# Nanobody mutations against an MBL fold metallo-hydrolase

The target, an MBL fold metallo-hydrolase: MTITFLGTGTSQGVPVIACDCAVCHSQDPKDQRLRTSILISTNEQNIVIDTGPDFRQQMLRENVQRLDAVVFTHEHKDHVAGMDDIRAFNFKQKEDMNVFATDRVQEAIKREFPYIFSENKYPGVPLVRLNTISNQPFDINGIEFTPIDVMHYKMPVYGFRIKDFSYITDCNYIPPKEKDKIRGTKVLVIDALRKEKHISHFNLEEAIALIKEMEVEQAYLIHISHLFGKYADEMPKLPDGIELAYDGLKLTI

The starting nanobody, numbered sequentially along its chain: QVQLVETGGGLVQPGGSLRLSCTASGFTFSFSGINWVRQAPGKGLEWLSSIRGSGNFTLYADSVKGRFTISRDNAKNTLYLQMNSLQPDDTAVYFCAKAEPGEPLTDFAYWGQGTQVTVSS

In silico complex, binder last:
Amino acid sequence: MTITFLGTGTSQGVPVIACDCAVCHSQDPKDQRLRTSILISTNEQNIVIDTGPDFRQQMLRENVQRLDAVVFTHEHKDHVAGMDDIRAFNFKQKEDMNVFATDRVQEAIKREFPYIFSENKYPGVPLVRLNTISNQPFDINGIEFTPIDVMHYKMPVYGFRIKDFSYITDCNYIPPKEKDKIRGTKVLVIDALRKEKHISHFNLEEAIALIKEMEVEQAYLIHISHLFGKYADEMPKLPDGIELAYDGLKLTI
Amino acid sequence: QVQLVETGGGLVQPGGSLRLSCTASGFTFSFSGINWVRQAPGKGLEWLSSIRGSGNFTLYADSVKGRFTISRDNAKNTLYLQMNSLQPDDTAVYFCAKAEPGEPLTDFAYWGQGTQVTVSS
């Protein structure tokens, strides 16, 4: 199973529009962070978690030739705004795109993209098949996803466990029962927005504490803001087994 | 138990090149950062280079930057140090070393036995 980090940045991305800080002016490609999303490739299938505003660019950068499913964590704009561009795969694959989302996320998608779900669709709109998920394991073509129900301030969102890989973004609190789904994971991806506390995301210290509590041997930090620092400056400071993700990073699991 | 074994040391002339290897066992190699450290005769330990478990990030001491290259082959559980433009003051025992998981990368808890490199005409 290959994990590709399509984007590793906050809702604003890095560089932030109109920002003059040293991180936003960095020449290091690893300090250029599109909105957070991953690609899971296994058994000749490609599954994207979240279609943010950069989805088109992310598909082009990774030269993705086939997409088999989309899974949503939640309905914020930086996670859903690029969904219209799945139509390229409808045309090439001549089939509907399977989308996996909670009822709440489906309602938000219908409000954002009403033309996709209209009874009298205009020719060439994206073709979507909605598959409802809940806090129970679900299958995508032989690949089992276990939702991890976590909090983004007052909003519940889903992380996902797939075999020995766990992916959690946009999180500031994980209920004790949901932590049991993470135990024994070999690789954990977790959000670490910046060094200072944030109301809806883990900061660096909180993310490290969670990684240590779960006894995870290898972890990657995602949803990085320009307030975190430069990749080259911050990587030496992280504990052994904890690394910053960056756009285009690939993991083999 | 953690084991680190260095090989590839020897005698080289000034300006020469040498490649050191460190074979690892007893832990998940691909998750662990590993370091090269040397000790010249009568001197203290000198950190040279680090590489993260992924292989995606490396650091070098100023004394070796541009001449030495750290790399790893996670399929073979092996760490490498390519040493170019060697000079007599590069003469030392070379060690690979690692921290405990979750500790600072350069808080060396485990060491190999070392391999001797001698740069002499």
């Amino acid at each position: 199973m290959t994990i590709t980090f399509l984007g590793t940045g906050t809702s604003q991305g890095v560089p932030v529009i109109a920002c003059d800080c040293a991180v936003c002016h960095s020449q290091d490609p690893k300090d250029q962070r599109l909105r957070t999303s991953i690609l899971i490739s296994t058994n000749e299938q490609n599954i994207v978690i979240d279609t943010g505003p950069d989805f088109r660019q992310q598909m082009l950068r990774e030269n993705v030739q086939r997409l088999d499913a989309v899974v949503f964590t939640h309905e914020h704009k930086d996670h859903v705004a690029g969904m219209d561009d799945i139509r390229a795969f409808n045309f090439k694959q001549k089939e509907d795109m399977n989308v996996f989302a909670t009822d709440r996320v489906q309602e938000a998608i219908k409000r954002e993209f009403p033309y996709i779900f209209s009874e009298n669709k205009y020719p060439g709109v994206p073709l979507v098949r909605l598959n409802t998920i809940s806090n129970q394991p679900f299958d995508i073509n032989g690949i089992e996803f276990t939702p991890i129900d976590v909090m983004h301030y007052k909003m519940p969102v889903y992380g996902f466990r797939i075999k020995d890989f766990s992916y959690i973004t946009d999180c500031n609190y994980i209920p004790p029962k949901e932590k049991d789904k993470i135990r024994g994971t070999k690789v954990l991806v977790i959000d670490a927005l910046r060094k200072e506390k944030h109301i809806s995301h883990f900061n660096l210290e909180e993310a490290i504490a969670l990684i240590k509590e779960m006894e995870v041997e290898q972890a990657y930090l995602i949803h990085i803001s320009h307030l975190f620092g430069k990749y080259a400056d911050e990587m030496p400071k992280l504990p052994d087994g904890i690394e910053l993700a960056y756009d285009g990073l690939k993991l083999t699991i | 138990q953690v084991q680190l074994v260095e090989t590839g040391g020897g005698l080289v002339q000034p300006g020469g090149s040498l490649r050191l290897s460190c074979t690892a066992s007893g832990f998940t190699f691909s998750f662990s950062g590993i370091n090269w450290v040397r000790q010249a005769p009568g001197k203290g330990l000198e950190w040279l280079s680090s590489i993260r478990g992924s292989g995606n990030f490396t650091l070098y001491a100023d004394s070796v930057k541009g001449r030495f290259t750290i790399s790893r082959d996670n399929a073979k559980n092996t760490l490498y140090l390519q040493m170019n433009s060697l000079q007599p003051d590069d003469t030392a025992v070379y060690f690979c070393a690692k921290a405990e998981p979750g500790e600072p990368l350069t808080d060396f808890a485990y060491w190999g036995q070392g391999t001797q490199v001698t740069v002499s005409s």

All structures and binding effects described here were predicted by computation, and none was measured.

## Mutant 1: Arg102

Arginine in place of the binder's Gly102 was computed to be favorable. This CDR3 glycine had hydrogen-bonded through its backbone to target Lys212 and Asp240. Arginine kept the Asp240 bond, lay against target Ile211, Lys212 and Glu215, and hydrogen-bonded to the backbone of Val216. Its reach and positive charge probably suited this partly acidic surface. The mutant became the current lead.

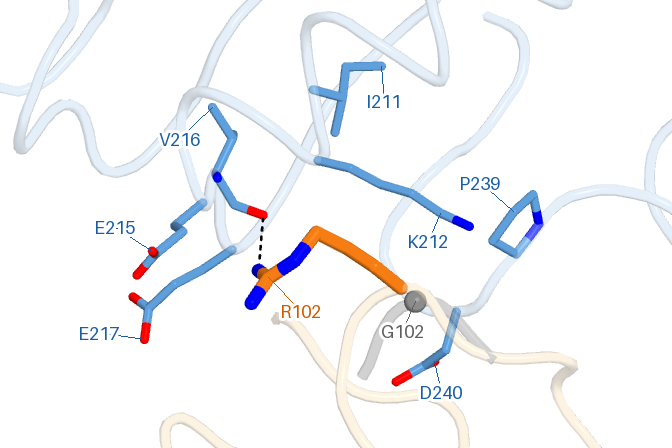
Arginine (orange) in place of Gly102 (gray), with target residues including Ile211, Lys212, Glu215 and Val216 in blue. Each close-up shows one of several predicted models, with close polar atoms joined by dashes; the description keeps to bonds found in a majority of the models.

## Mutant 2: Trp31 and Ile57

With tryptophan in place of Phe31 and isoleucine in place of Phe57, predicted binding was stronger, and both were carried forward. In CDR1, tryptophan retained phenylalanine's contacts with target Val187, Glu217 and Gln218, though not Lys186. In CDR2, isoleucine kept target Met235 and Pro236 but gave up Tyr231.

Nearby, binder Asn56 gained a hydrogen bond to that tyrosine. Binder Arg52 traded a bond to the target backbone at Met235 for one at Ile242 and formed a salt bridge with Glu243. This rearrangement may have helped, but neither mutation could be credited alone.

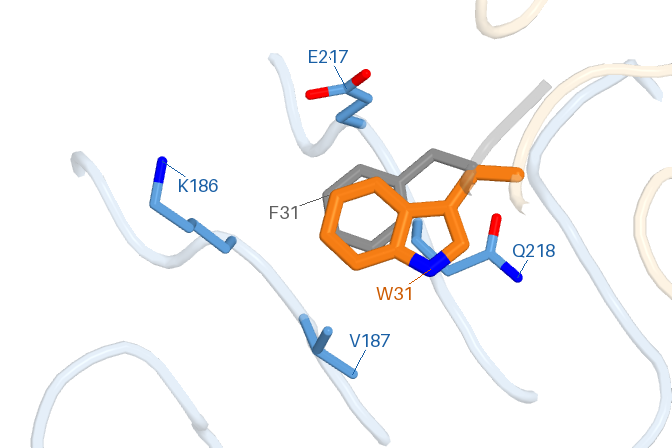
Tryptophan in place of Phe31, with target Lys186, Val187, Glu217 and Gln218.

## Mutant 3: His31, Trp56 and Val57

Histidine in place of Trp31, tryptophan in place of Asn56 and valine in place of Ile57 were together far inferior by the score. No reliable binding geometry emerged. Smaller side chains at 31 and 57 may have weakened packing, or the bulky tryptophan may have fitted poorly near target Tyr231.

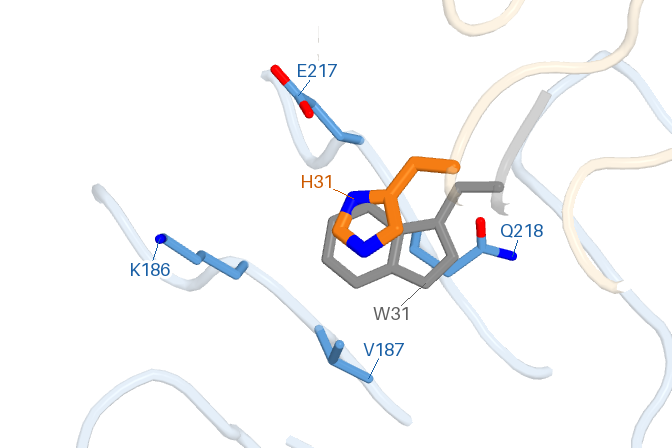
Histidine in place of Trp31, with target Val187, Glu217 and Gln218.

## Mutant 4: Phe31, Lys52 and Gly102

Phenylalanine in place of Trp31, lysine in place of Arg52 and glycine in place of Arg102 were expected to reduce affinity greatly. Lysine still bonded to the target backbone, at Met235 and Leu238, but lacked arginine's links to Pro239, Ile242 and Glu243. Glycine retained only the backbone bond to target Asp240. Losing the arginines' contacts plausibly outweighed a new salt bridge between binder Glu103 and target Lys212.

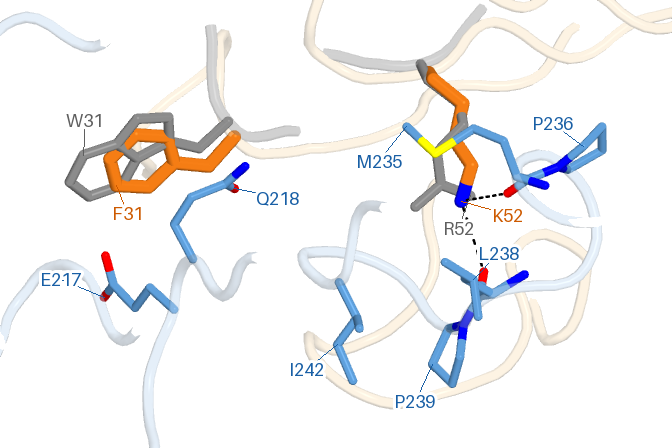
Lysine in place of Arg52 and phenylalanine in place of Trp31, with target Glu217, Gln218, Met235 and Leu238.

## Mutant 5: Met56

Methionine in place of Asn56 left predicted binding essentially unchanged. The hydrogen bond to target Tyr231 gave way to glancing contact with Lys30 and Tyr246, while binder Glu103 paired with target Lys212. Gains and losses may have balanced, and the current lead stood.

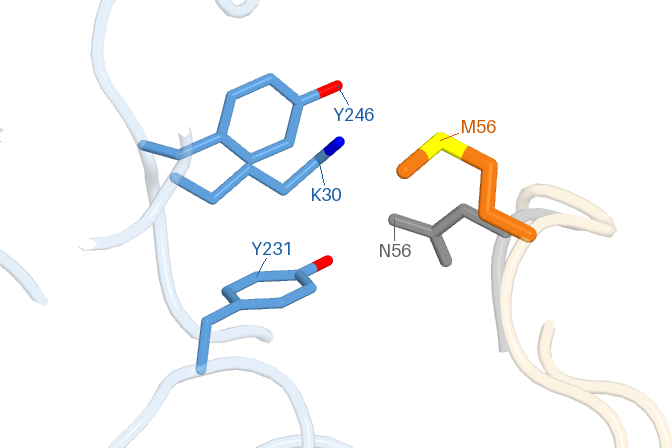
Methionine in place of Asn56, with target Lys30, Tyr231 and Tyr246.

## Mutant 6: Ser33

Serine in place of Gly33 was computed to be unfavorable. It preserved this CDR1 position's backbone hydrogen bond to target Asp240 and added another through its hydroxyl, so the contacts did not explain the result. Glycine's small size or backbone freedom may have mattered more than an extra bond.

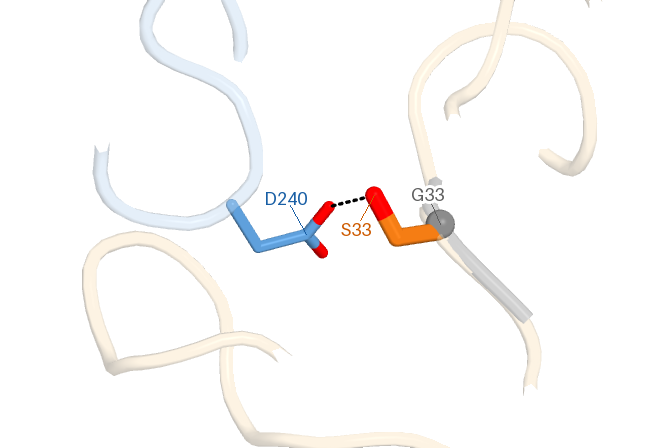
Serine in place of Gly33, with target Asp240.

## Mutant 7: Arg56

Predicted binding was weaker with arginine in place of Asn56. The position exchanged its hydrogen bond to target Tyr231 for a salt bridge with Glu243. Meanwhile, binder Arg52 lost its own bridge to that glutamate, and binder Ile57 came away from target Pro236. The two arginines apparently competed for one acidic partner.

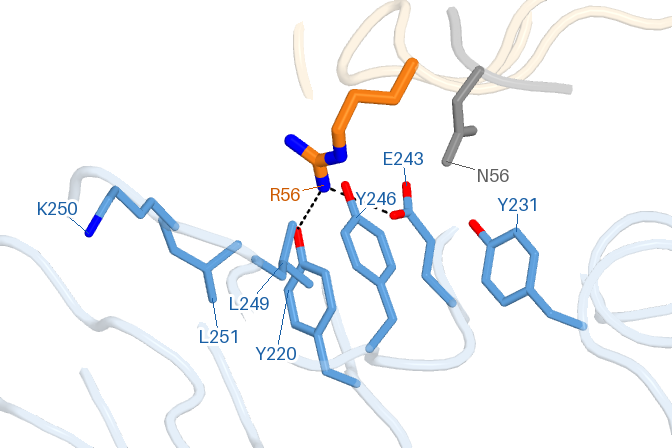
Arginine in place of Asn56, with target Tyr231, Glu243 and Tyr246.

## Mutant 8: Phe31 and Tyr102

Combining phenylalanine in place of Trp31 with tyrosine in place of Arg102 made predicted binding much weaker. Phenylalanine stayed against target Glu217 and Gln218, swapping Val187 for Lys186. Tyrosine reproduced most of arginine's contacts and also reached target Ile242. These modest shifts offered no clear explanation.

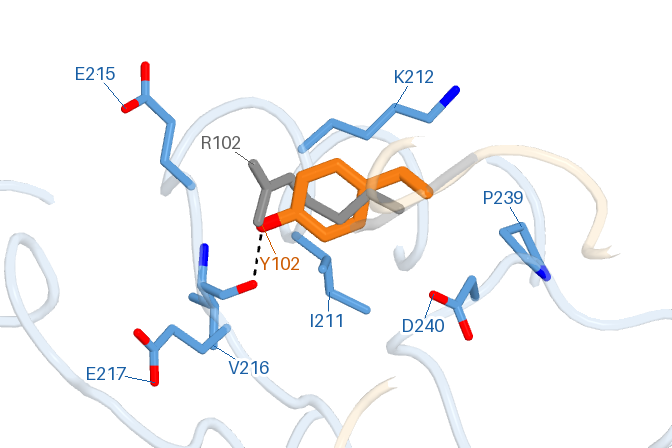
Tyrosine in place of Arg102, with target Ile211, Lys212, Glu215 and Val216.

## Mutant 9: Tyr102

On its own, tyrosine in place of Arg102 was far inferior by the score, showing that this mutation sufficed for a large loss. Tyrosine kept arginine's contacts and added target Ile242, although binder Arg52 lost its bridge to target Glu243. With target Glu215 and Asp240 close to position 102, the missing positive charge was a plausible cause.

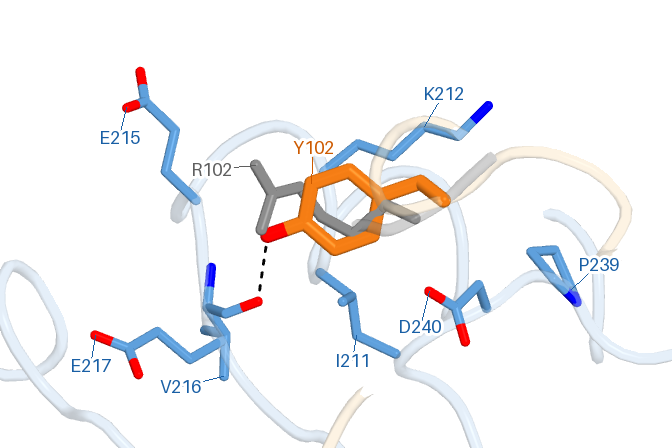
Tyrosine in place of Arg102, with target Glu215, Glu217 and Asp240.

## Mutant 10: Met56, Val107 and Ile108

Methionine in place of Asn56, valine in place of Asp107 and isoleucine in place of Phe108 were expected to enhance affinity, and all three entered the current lead. Methionine gave up the bond to target Tyr231 and settled against Lys30 and Tyr246. Binder Ala99 met target Asp240 and binder Glu103 bridged to target Lys212, while binder Leu59 loosened from target Pro236.

Positions 107 and 108 had no consistent target contact before or after. Because methionine alone had been neutral, they may have helped indirectly, by adjusting CDR3's shape or removing a negative charge.

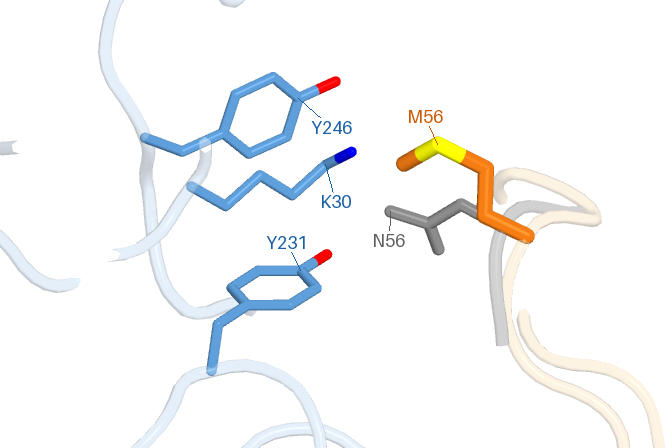
Methionine in place of Asn56, with target Lys30, Tyr231 and Tyr246.

## Mutant 11: Lys52, Leu57 and Ala101

Lysine in place of Arg52, leucine in place of Ile57 and alanine in place of Pro101 were computed to be highly unfavorable. The complex was too uncertain to reveal new contacts. Proline had only grazed target Asp240 but may have stiffened CDR3, and isoleucine had rested on target Met235 and Pro236. Disrupting Arg52's hydrogen bonds was another possible cause.

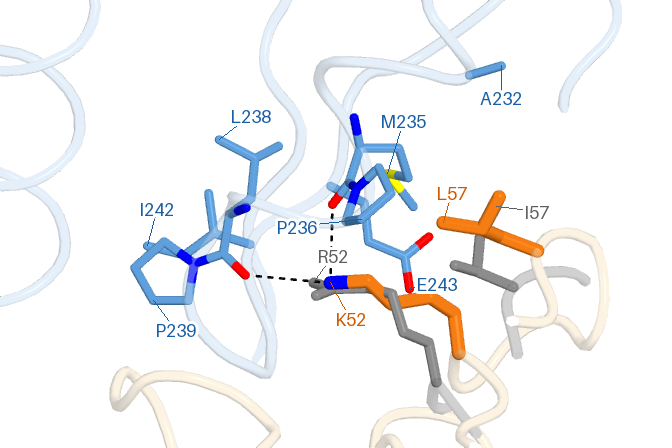
Lysine in place of Arg52 and leucine in place of Ile57, with target Met235, Pro236 and Glu243.

## Mutant 12: Met52, Val59 and Tyr103

With methionine in place of Arg52, valine in place of Leu59 and tyrosine in place of Glu103, predicted binding was far weaker. The nanobody could not be placed reliably. Leucine had contributed little contact, whereas arginine and glutamate had formed salt bridges with target Glu243 and Lys212. Neutral replacements could not supply those, which probably contributed.

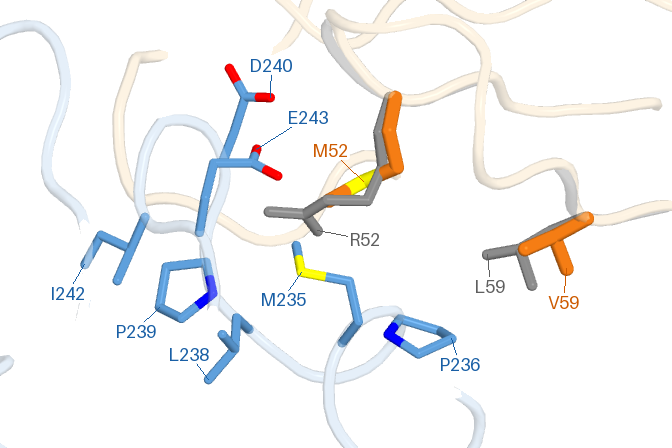
Methionine in place of Arg52 and valine in place of Leu59, overlaid on the earlier design's pose, with target Pro236, Leu238 and Glu243.

## Mutant 13: Phe59, Arg100 and Tyr103

Phenylalanine in place of Leu59, arginine in place of Glu100 and tyrosine in place of Glu103 were inferior by the score. Phenylalanine made fuller contact with target Pro236, while position 100 still only brushed target Asp240. Tyrosine kept the backbone bond to that aspartate but lost the salt bridge to target Lys212, perhaps outweighing the added packing.

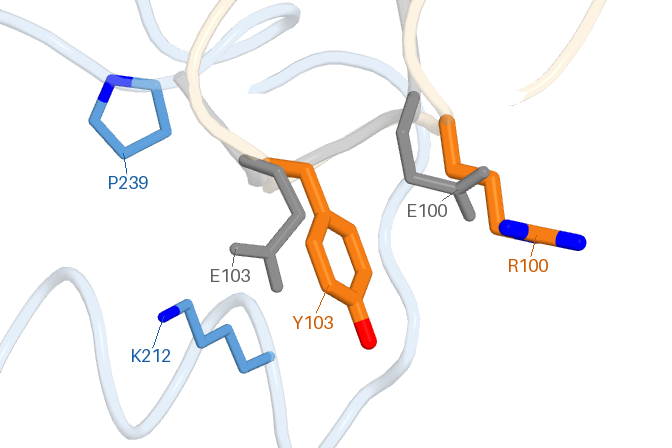
Tyrosine in place of Glu103 and arginine in place of Glu100, with target Lys212 and Pro239.

## Mutant 14: Gln59, Lys102 and Asp105

Glutamine in place of Leu59, lysine in place of Arg102 and aspartate in place of Leu105 were expected to reduce affinity sharply. No dependable model of the complex resulted. Binder Leu105 had lain against target Asp240, where another aspartate could be repelled, and lysine offered arginine's charge without its broad hydrogen-bonding group. The individual effects remained unresolved.

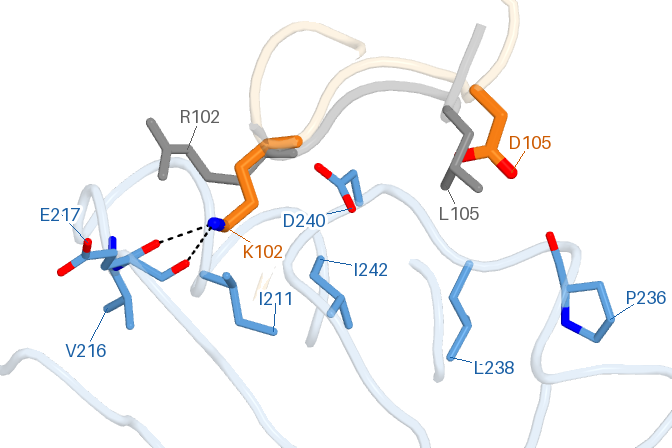
Lysine in place of Arg102 and aspartate in place of Leu105, with target Ile211, Val216 and Asp240.

## The resulting nanobody

Mutant 10 was the best overall, with predicted binding far stronger than at the start and a confidently modelled interface. It carried Trp31, Met56, Ile57, Arg102, Val107 and Ile108.

Its sequence: QVQLVETGGGLVQPGGSLRLSCTASGFTFSWSGINWVRQAPGKGLEWLSSIRGSGMITLYADSVKGRFTISRDNAKNTLYLQMNSLQPDDTAVYFCAKAEPREPLTVIAYWGQGTQVTVSS

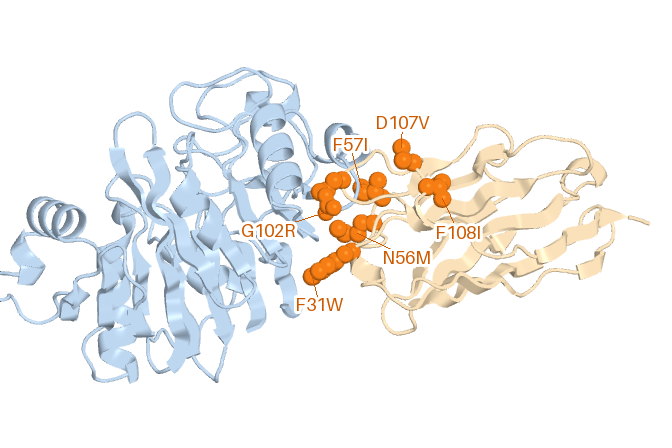
The whole complex, with the target pale blue, the binder pale orange and side chains that differ from the start as orange spheres.

## What the predictions favored

The predictions favored two binder arginines: Arg52, bonding to the target backbone and Glu243, and Arg102, lying along target Ile211, Lys212 and Glu215. Binder Gly33, Arg102 and Glu103 held target Asp240 through their backbones, with Ala99 and Leu105 packed against it, and the acidic side chain at 103 paired with target Lys212. Around this core, the best design used an aromatic residue at 31 and aliphatic side chains at 56, 57, 107 and 108, although those gains came only in combinations.

Among single mutations, the predictions argued against tyrosine at 102, serine at 33 and a competing arginine at 56. Every mutant replacing Arg52 or Glu103 also fared worse, though always alongside other mutations. Preserving the existing charged contacts was generally favored over adding new contacts at their expense.